# A minibinder against a DNA-binding transcriptional ArsR family regulator

Target sequence: MSSQQVNGSTDADSSAEGSDDDRVFKALANSTRRRMLDALKSGSCSTGQLCEHFPELDRTTVLQHLRVLERAGLVIGTRIGRERHLTLAPLPIKRIHDRWIGEYARAAVELLEELDSE

Starting binder sequence: NEDREELKRLLKSAIKEPVELPLSALDRARRRRPSPRKIERIEKSVKKILERAEEDMEDLDEAMERAFEREEEEEEEQ

The two are predicted to dock like this:
């Protein structure tokens, strides 16, 4: 029962072929991880500071979520001194936007300007 | 699962909400009796935008379903 669609569809060596998008979608499909990304919009923080921002979660749970975000390329860790600092990496979200969502707000503005040109 | 459905609604709304603004403006413009050629051109543009938006939402759905199927595969392998 290893299903054919599961086995053949991952083609795991092709990192540009949507497995990157797959990881981004999986990372975003969790409200806690989206709140963690929101926390990083204000600026980078250390791993300890991120844990303090979510006191309702134990540290192991925060680190597991962090690993998912890092695998998706949404968070980058850099060692500064004794601490690991985490920074939001927006490129994978921009790629989701450009590939799957588009520029409908811009198109709407341009059409509205044409309508009002009398 | 509720997290997955919430993400789908969130991302599809980024396509749908901007498109509703030109639709309401076109309805308003029709009441002002614009030239037939101008209104026809704008209607054609709106139609193209709506068709593309539907295609993009279908493509987005398929991409997300594929991602979630891969997650299920990983859970089965433990």
């Amino acid at each position: 029962m290893s299903s054919q669609q599961v086995n053949g569809s991952t083609d795991a060596d092709s990192s540009a072929e949507g497995s990157d998008d797959d990881r981004v979608f999986k990372a975003l499909a969790n409200s806690t991880r989206r709140r963690m990304l929101d926390a990083l919009k204000s600026g980078s923080c250390s791993t300890g500071q991120l844990c303090e921002h979510f006191p309702e979660l134990d540290r192991t749970t925060v680190l597991q979520h962090l690993r998912v975000l890092e695998r998706a390329g949404l968070v980058i860790g850099t060692r500064i001194g004794r601490e690991r600092h985490l920074t939001l990496a927006p490129l994978p979200i921009k790629r989701i936007h450009d590939r799957w969502i588009g520029e409908y707000a811009r198109a709407a503005v341009e059409l509205l300007e044409e309508l009002d040109s009398e | 699962n509720e997290d997955r459905e919430e993400l789908k609604r969130l991302l599809k709304s980024a396509i749908k909400e901007p498109v509703e603004l030109p639709l309401s403006a076109l309805d308003r413009a029709r009441r002002r009796r614009p030239s037939p050629r101008k209104i026809e051109r704008i209607e054609k543009s709106v139609k193209k935008i709506l068709e593309r938006a539907e295609e993009d939402m279908e493509d987005l759905d398929e991409a997300m379903e594929r991602a979630f199927e891969r997650e299920e595969e990983e859970e089965e392998e433990q």

All structures and binding effects here are model predictions, and experiments might show otherwise.

## The surface around target Phe25 and Tyr104

The first trial makes the binder mutations Met64→Phe and Arg66→Lys, and predicted binding is greatly reduced. In the starting design, which remains the baseline, Met64 rests against target Phe25 and Arg66 only grazes target Asp22. The variant cannot be placed reliably on the target. A rigid ring may fit poorly where flexible methionine sat, though neither mutation is tested alone.

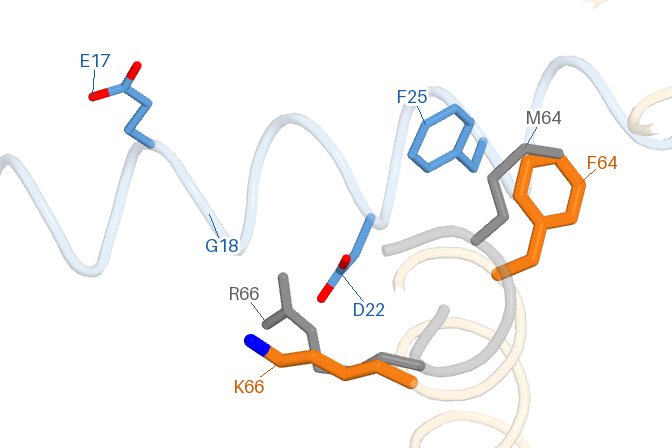
Met64→Phe and Arg66→Lys near target Asp22 and Phe25, with old side chains in gray, new ones in orange and target residues in blue. Here and below, any dashes link polar atoms that lie close in one sampled model; the text counts only contacts that most of the models share.

Asp56→Phe with Arg70→Ser also sharply reduces predicted binding. Asp56 hydrogen-bonds to target Tyr104, while Arg70 just brushes target Ser19 and Asp22. Phenylalanine's side chain cannot make that bond, which may be why no dependable complex emerges.

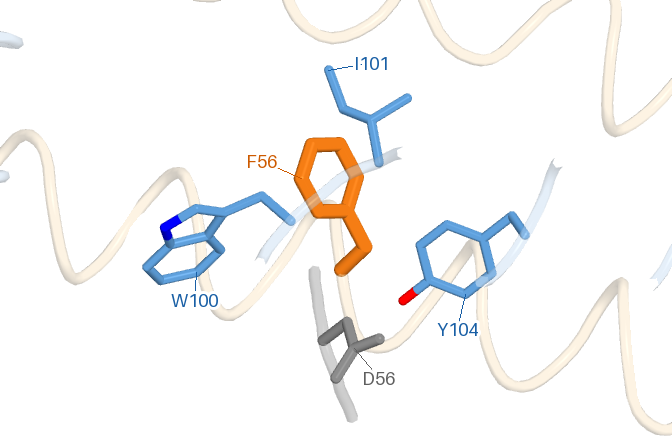
Asp56→Phe beside target Trp100, Ile101 and Tyr104.

With Leu11→Glu and Ala67→Ser, predicted binding is strongly reduced. Both original residues touch target Phe25, and Ala67 also meets target Asp22. The new contacts are uncertain, but a charge and a hydroxyl probably make poor neighbors for the aromatic ring.

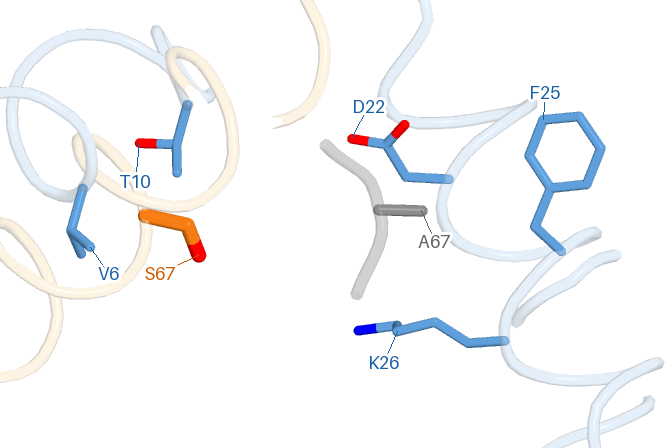
Ala67→Ser, overlaid on the baseline's pose, near target Asp22, Phe25 and Lys26.

Pairing Arg52→Ile with Glu73→Ala greatly reduces predicted binding. Arg52 makes a backbone hydrogen bond to target Tyr104, whereas Glu73 has no lasting partner. Position 52 is therefore the likelier cause, although the variant's placement is too uncertain to show a mechanism.

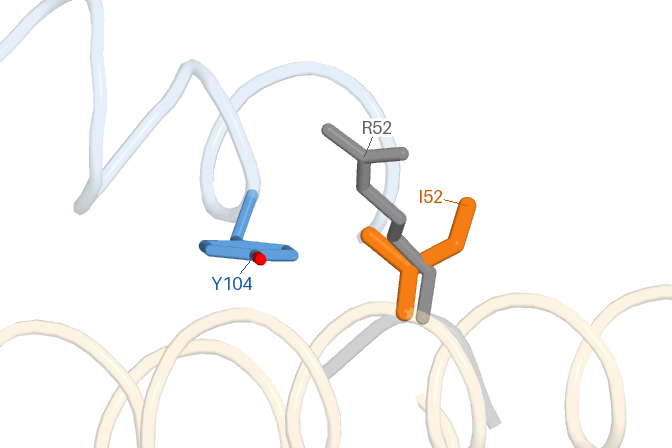
Arg52→Ile next to target Tyr104.

A trial combining Ile15→Val, Ala67→Leu and Arg70→Ala leaves predicted binding much reduced. Ile15 lies against target Ile101 and Tyr104, and Ala67 against target Asp22 and Phe25. Valine may reach less far and leucine may crowd its site, but there is no reliable structure to check this.

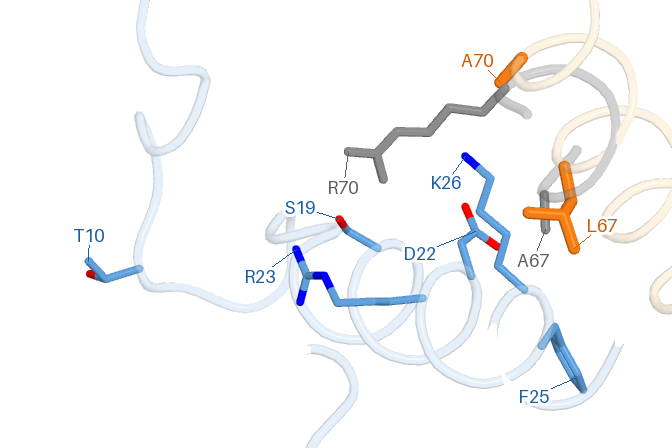
Ala67→Leu and Arg70→Ala near target Ser19, Asp22 and Phe25.

After Ala53→Trp and Glu73→Asp, predicted binding is severely reduced. Ala53 sits against target Tyr104 and hydrogen-bonds to it through the backbone. Such a close approach plausibly leaves no room for tryptophan, and the variant finds no convincing position.

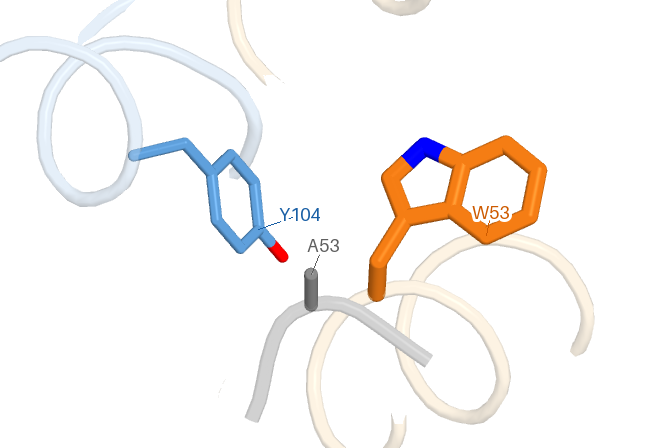
Ala53→Trp beside target Tyr104.

Ala14→Trp and Lys38→His together reduce predicted binding by a wide margin. Ala14 touches target Ile101, while Lys38 contacts target Leu115 and hydrogen-bonds to the backbone of target Glu114. The new interface is unresolved, so either tryptophan's bulk or histidine's shorter reach could be responsible.

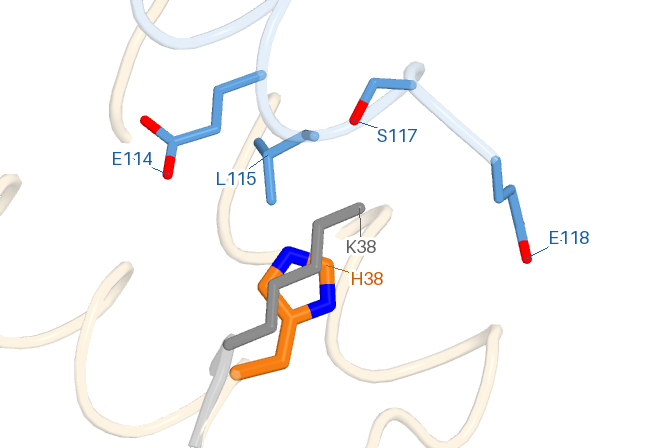
Lys38→His, overlaid on the baseline's pose, near target Glu114, Leu115 and Glu118.

For Leu7→Met, Leu11→Phe and Ile42→Val, predicted binding is reduced. Met7 retains target Phe25, Leu28 and Ala29, and Val42 retains target Glu114 and Leu115. Phe11 extends beyond target Phe25 to Leu28, Ile96 and Ile101, and binder Arg52 gains a salt bridge to target Glu103. However, binder Ile15 loses target Ile101, binder Ala63 loses target Trp100, and binder Asp56 approaches the like-charged target Glu103. The larger ring may gain its contacts at the expense of neighboring packing.

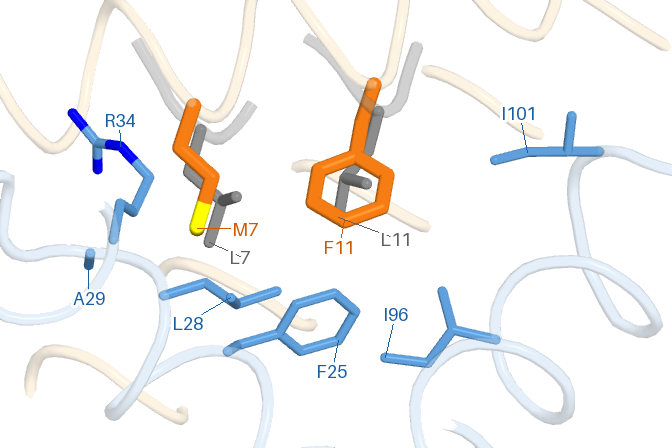
Leu7→Met and Leu11→Phe among target Phe25, Leu28, Ala29, Ile96 and Ile101.

Leu60→Glu with Arg66→Glu greatly reduces predicted binding. Leu60 nestles against target Phe25 and Trp100, where burying a carboxylate is probably costly, and Glu66 could repel target Asp22. The variant yields no trustworthy arrangement.

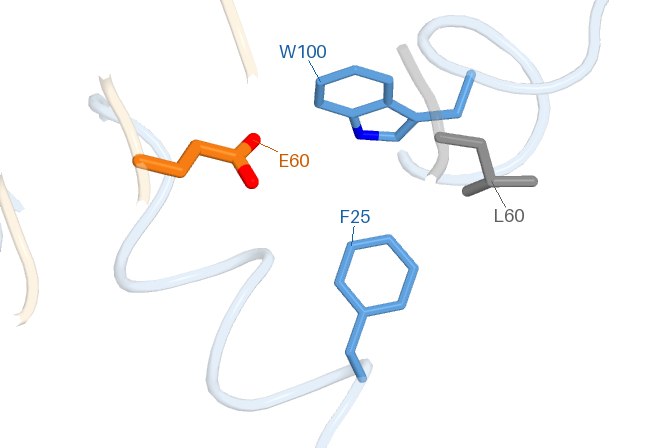
Leu60→Glu, overlaid on the baseline's pose, beside target Phe25 and Trp100.

When Leu7→Thr, Ala14→Gly and Glu73→Asp are combined, predicted binding is again sharply reduced. Leu7 covers target Phe25, Leu28 and Ala29, and Ala14 meets target Ile101. The new contacts are unclear, but threonine and glycine offer less nonpolar surface and may weaken the helix. The starting design is still the baseline.

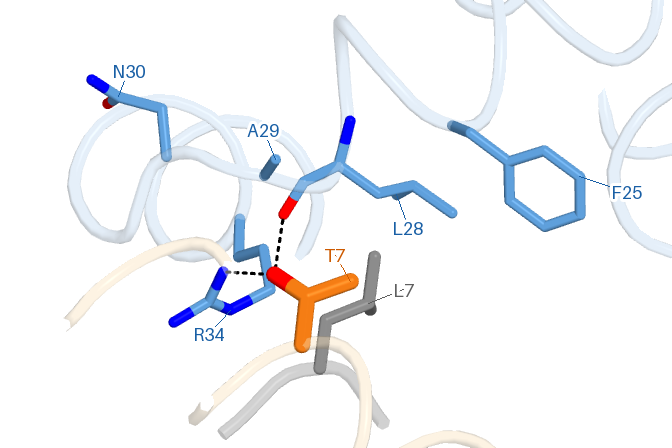
Leu7→Thr near target Phe25, Leu28 and Ala29.

## The target's C-terminal helical region

With Pro22→Met and Arg28→Met, predicted binding is improved. Pro22 contacts target Ala108 and Leu111; Met22 keeps these and adds target Ala107. Position 28 has no persistent contact before or after. Elsewhere, binder Ile15 reaches target Trp100 and binder Arg52 pairs with target Glu103, although binder Asp56 also nears that acid. Methionine plausibly suits both the nonpolar patch and the binder's helix better than proline does, but its effect is not isolated. Both mutations enter the baseline.

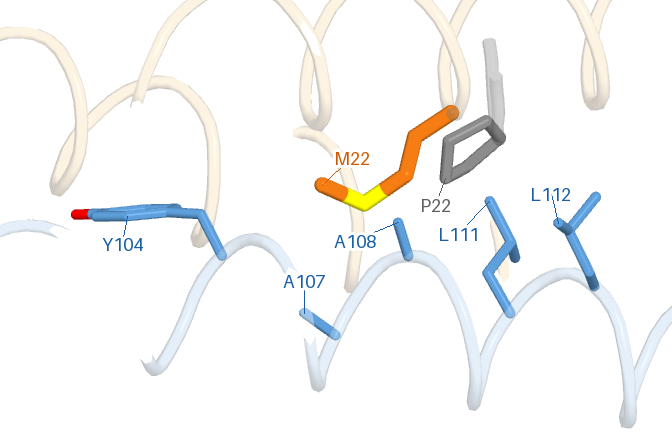
Pro22→Met facing target Ala107, Ala108 and Leu111.

Arg41→Met and Ile42→Met leave predicted binding essentially unchanged. Position 41 gives up its salt bridge to target Glu114, and position 42 keeps target Leu111 but loses Glu114 and Leu115. Binder Met28 and Arg32 replace binder Ala29 against target Leu115, and binder Ile49 reaches target Ala107, perhaps offsetting the losses. Neither mutation is kept.

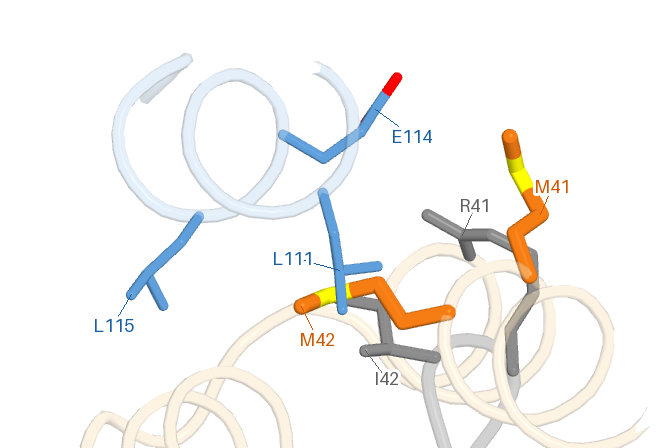
Arg41→Met and Ile42→Met near target Leu111, Glu114 and Leu115.

The combination of Leu10→Phe, Ala53→Pro and Glu71→Lys reduces predicted binding. Phe10 loses leucine's contact with target Arg34, and Lys71 only skims target Lys26, possibly through charge repulsion. Pro53 still touches target Tyr104 but lacks the backbone hydrogen bond, and the bridge from binder Arg52 to target Glu103 disappears. Any of these losses could contribute.

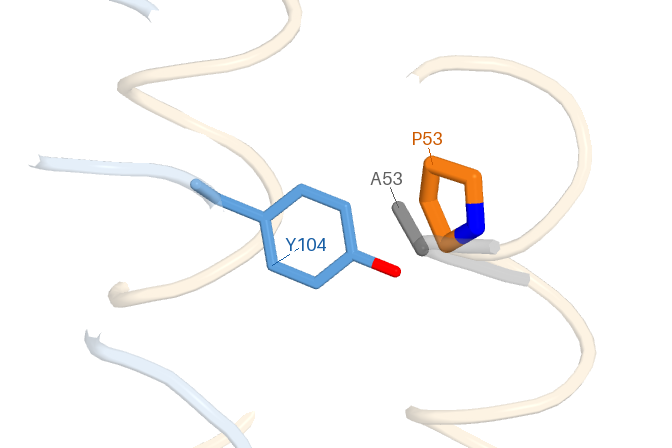
Ala53→Pro beside target Tyr104.

## The target's N-terminal region and its neighbors

Following Asp3→Phe and Arg52→Gln, predicted binding is greatly reduced. Asp3 lies against target Ala29 and Asn30, while Arg52 bonds to target Glu103 and Tyr104. No clear binding mode results. Neutral glutamine cannot preserve the salt bridge, which may explain part of the decline.

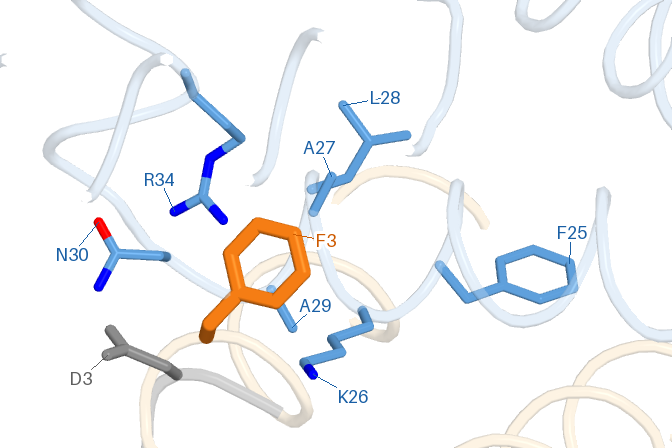
Asp3→Phe, overlaid on the baseline's pose, near target Ala29 and Asn30.

Glu71→Tyr with Glu76→Pro improves predicted binding. Where Glu71 touches only target Lys26, Tyr71 spreads across target Asp22, Arg23 and Lys26 and hydrogen-bonds to target Ser19. Position 76, previously unengaged, now meets target Gln64 and His65. Binder Glu74 and Glu75 form salt bridges with target Arg23 and Arg33, respectively. The broad ring and rigid proline may together settle the binder's tail onto the target, and both join the baseline.

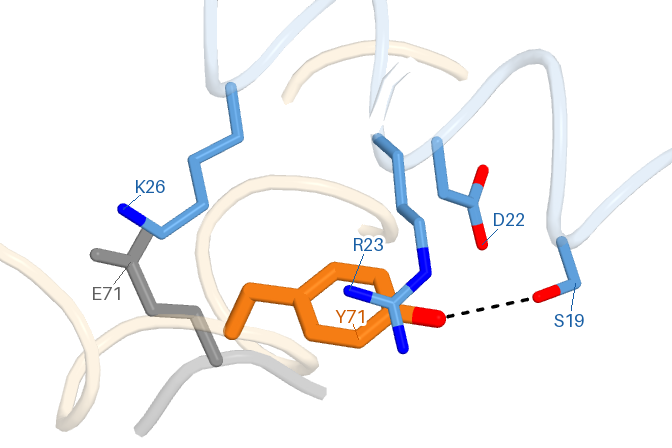
Glu71→Tyr among target Ser19, Asp22, Arg23 and Lys26.

With Leu60→Phe and Ala67→Arg, predicted binding is strongly reduced. Phe60 still contacts target Phe25 and Trp100, while Arg67 gains a salt bridge to target Asp22 but leaves Phe25. Binder Leu7, Ile15 and Tyr71 lose target Phe25, Ile101 and Arg23, respectively. The larger side chains appear to disturb packing more than the new charge pairing can repay.

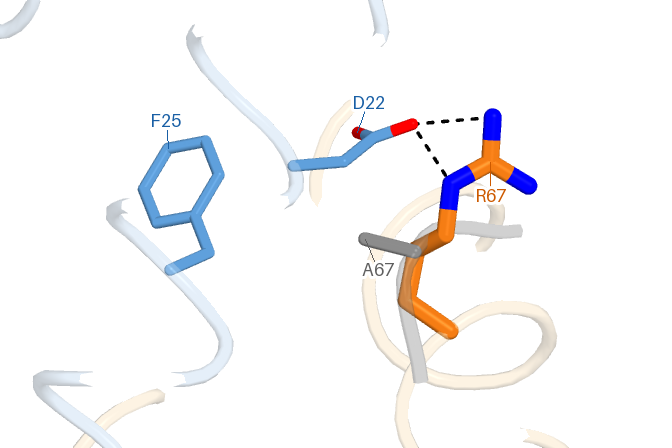
Ala67→Arg beside target Asp22 and Phe25.

Asp3→Glu plus Leu60→Tyr likewise leaves predicted binding much reduced. In the baseline, Asp3 touches target Asn30, and Leu60 touches target Phe25 and Trp100. The variant's placement is unreliable, but the result fits a preference for leucine's size and nonpolar character at position 60.

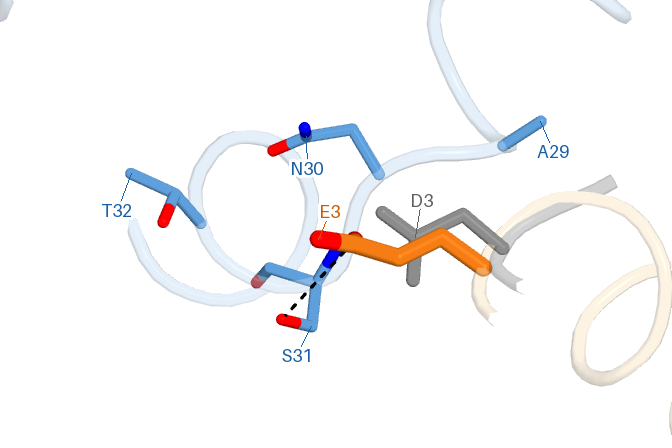
Asp3→Glu near target Ala29 and Asn30.

## The stretch from target Tyr104 to Glu114

After Ser45→Arg, Ile49→Val and Glu72→Ala, predicted binding is improved. Ser45 has no stable partner, whereas the longer, positive Arg45 forms a salt bridge with target Glu114. Val49 preserves the contact with target Tyr104, and position 72 stays unengaged. Binder Lys38 and Ile42 release target Glu114, and binder Tyr71 trades its hydrogen bond to target Ser19 for a backbone one to target Lys26. The new bridge is a plausible but unisolated cause, and all three mutations are kept.

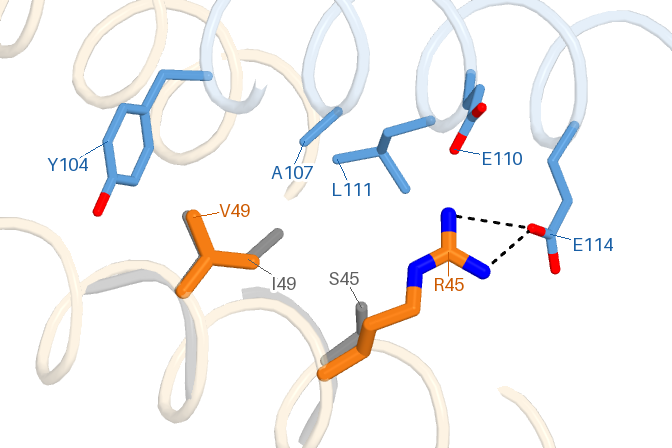
Ser45→Arg and Ile49→Val near target Tyr104 and Glu114.

## The interface as a whole

The best design carries Pro22→Met, Arg28→Met, Ser45→Arg, Ile49→Val, Glu71→Tyr, Glu72→Ala and Glu76→Pro. Its predicted binding is greatly improved over the start, and its interface is modelled with confidence.

Final binder sequence: NEDREELKRLLKSAIKEPVELMLSALDMARRRRPSPRKIERIEKRVKKVLERAEEDMEDLDEAMERAFERYAEEEPEQ

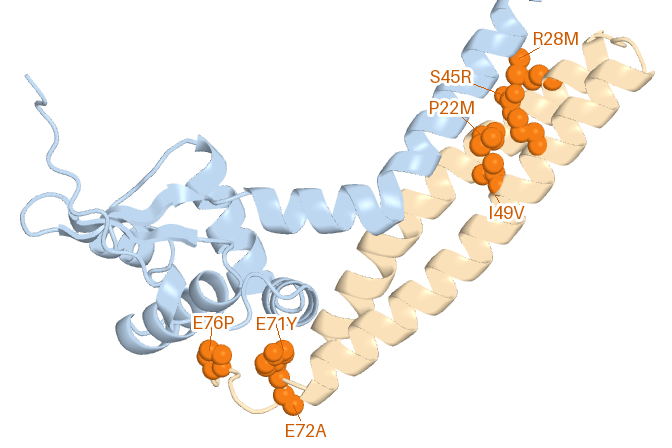
The whole final complex, with the target in pale blue, the binder in pale orange and side chains that differ from the start as orange spheres.

The predictions favor a closely fitted nonpolar core over target Phe25, Trp100, Ile101 and Tyr104. The binder supplies it with medium-sized side chains at Leu7, Leu11, Ile15, Val49, Leu60 and Met64, and small alanines at 14, 53 and 67. Binder Arg52, Ala53 and Asp56 add hydrogen bonds to target Tyr104.

Around this core, the favored binder has a flexible hydrophobic residue at 22 for target Ala107, Ala108 and Leu111, and a long positive one at 45 for target Glu114. Its tail offers tyrosine at 71 to target Asp22, Arg23 and Lys26, an acid at 75 to target Lys26 and Arg33, and proline at 76 to target Gln64 and His65.

Because every trial combines mutations, these single-position preferences remain inferences. Overall, the predictions favor extending the edges of the interface while avoiding added charge, extra bulk or lost hydrogen bonds in its core.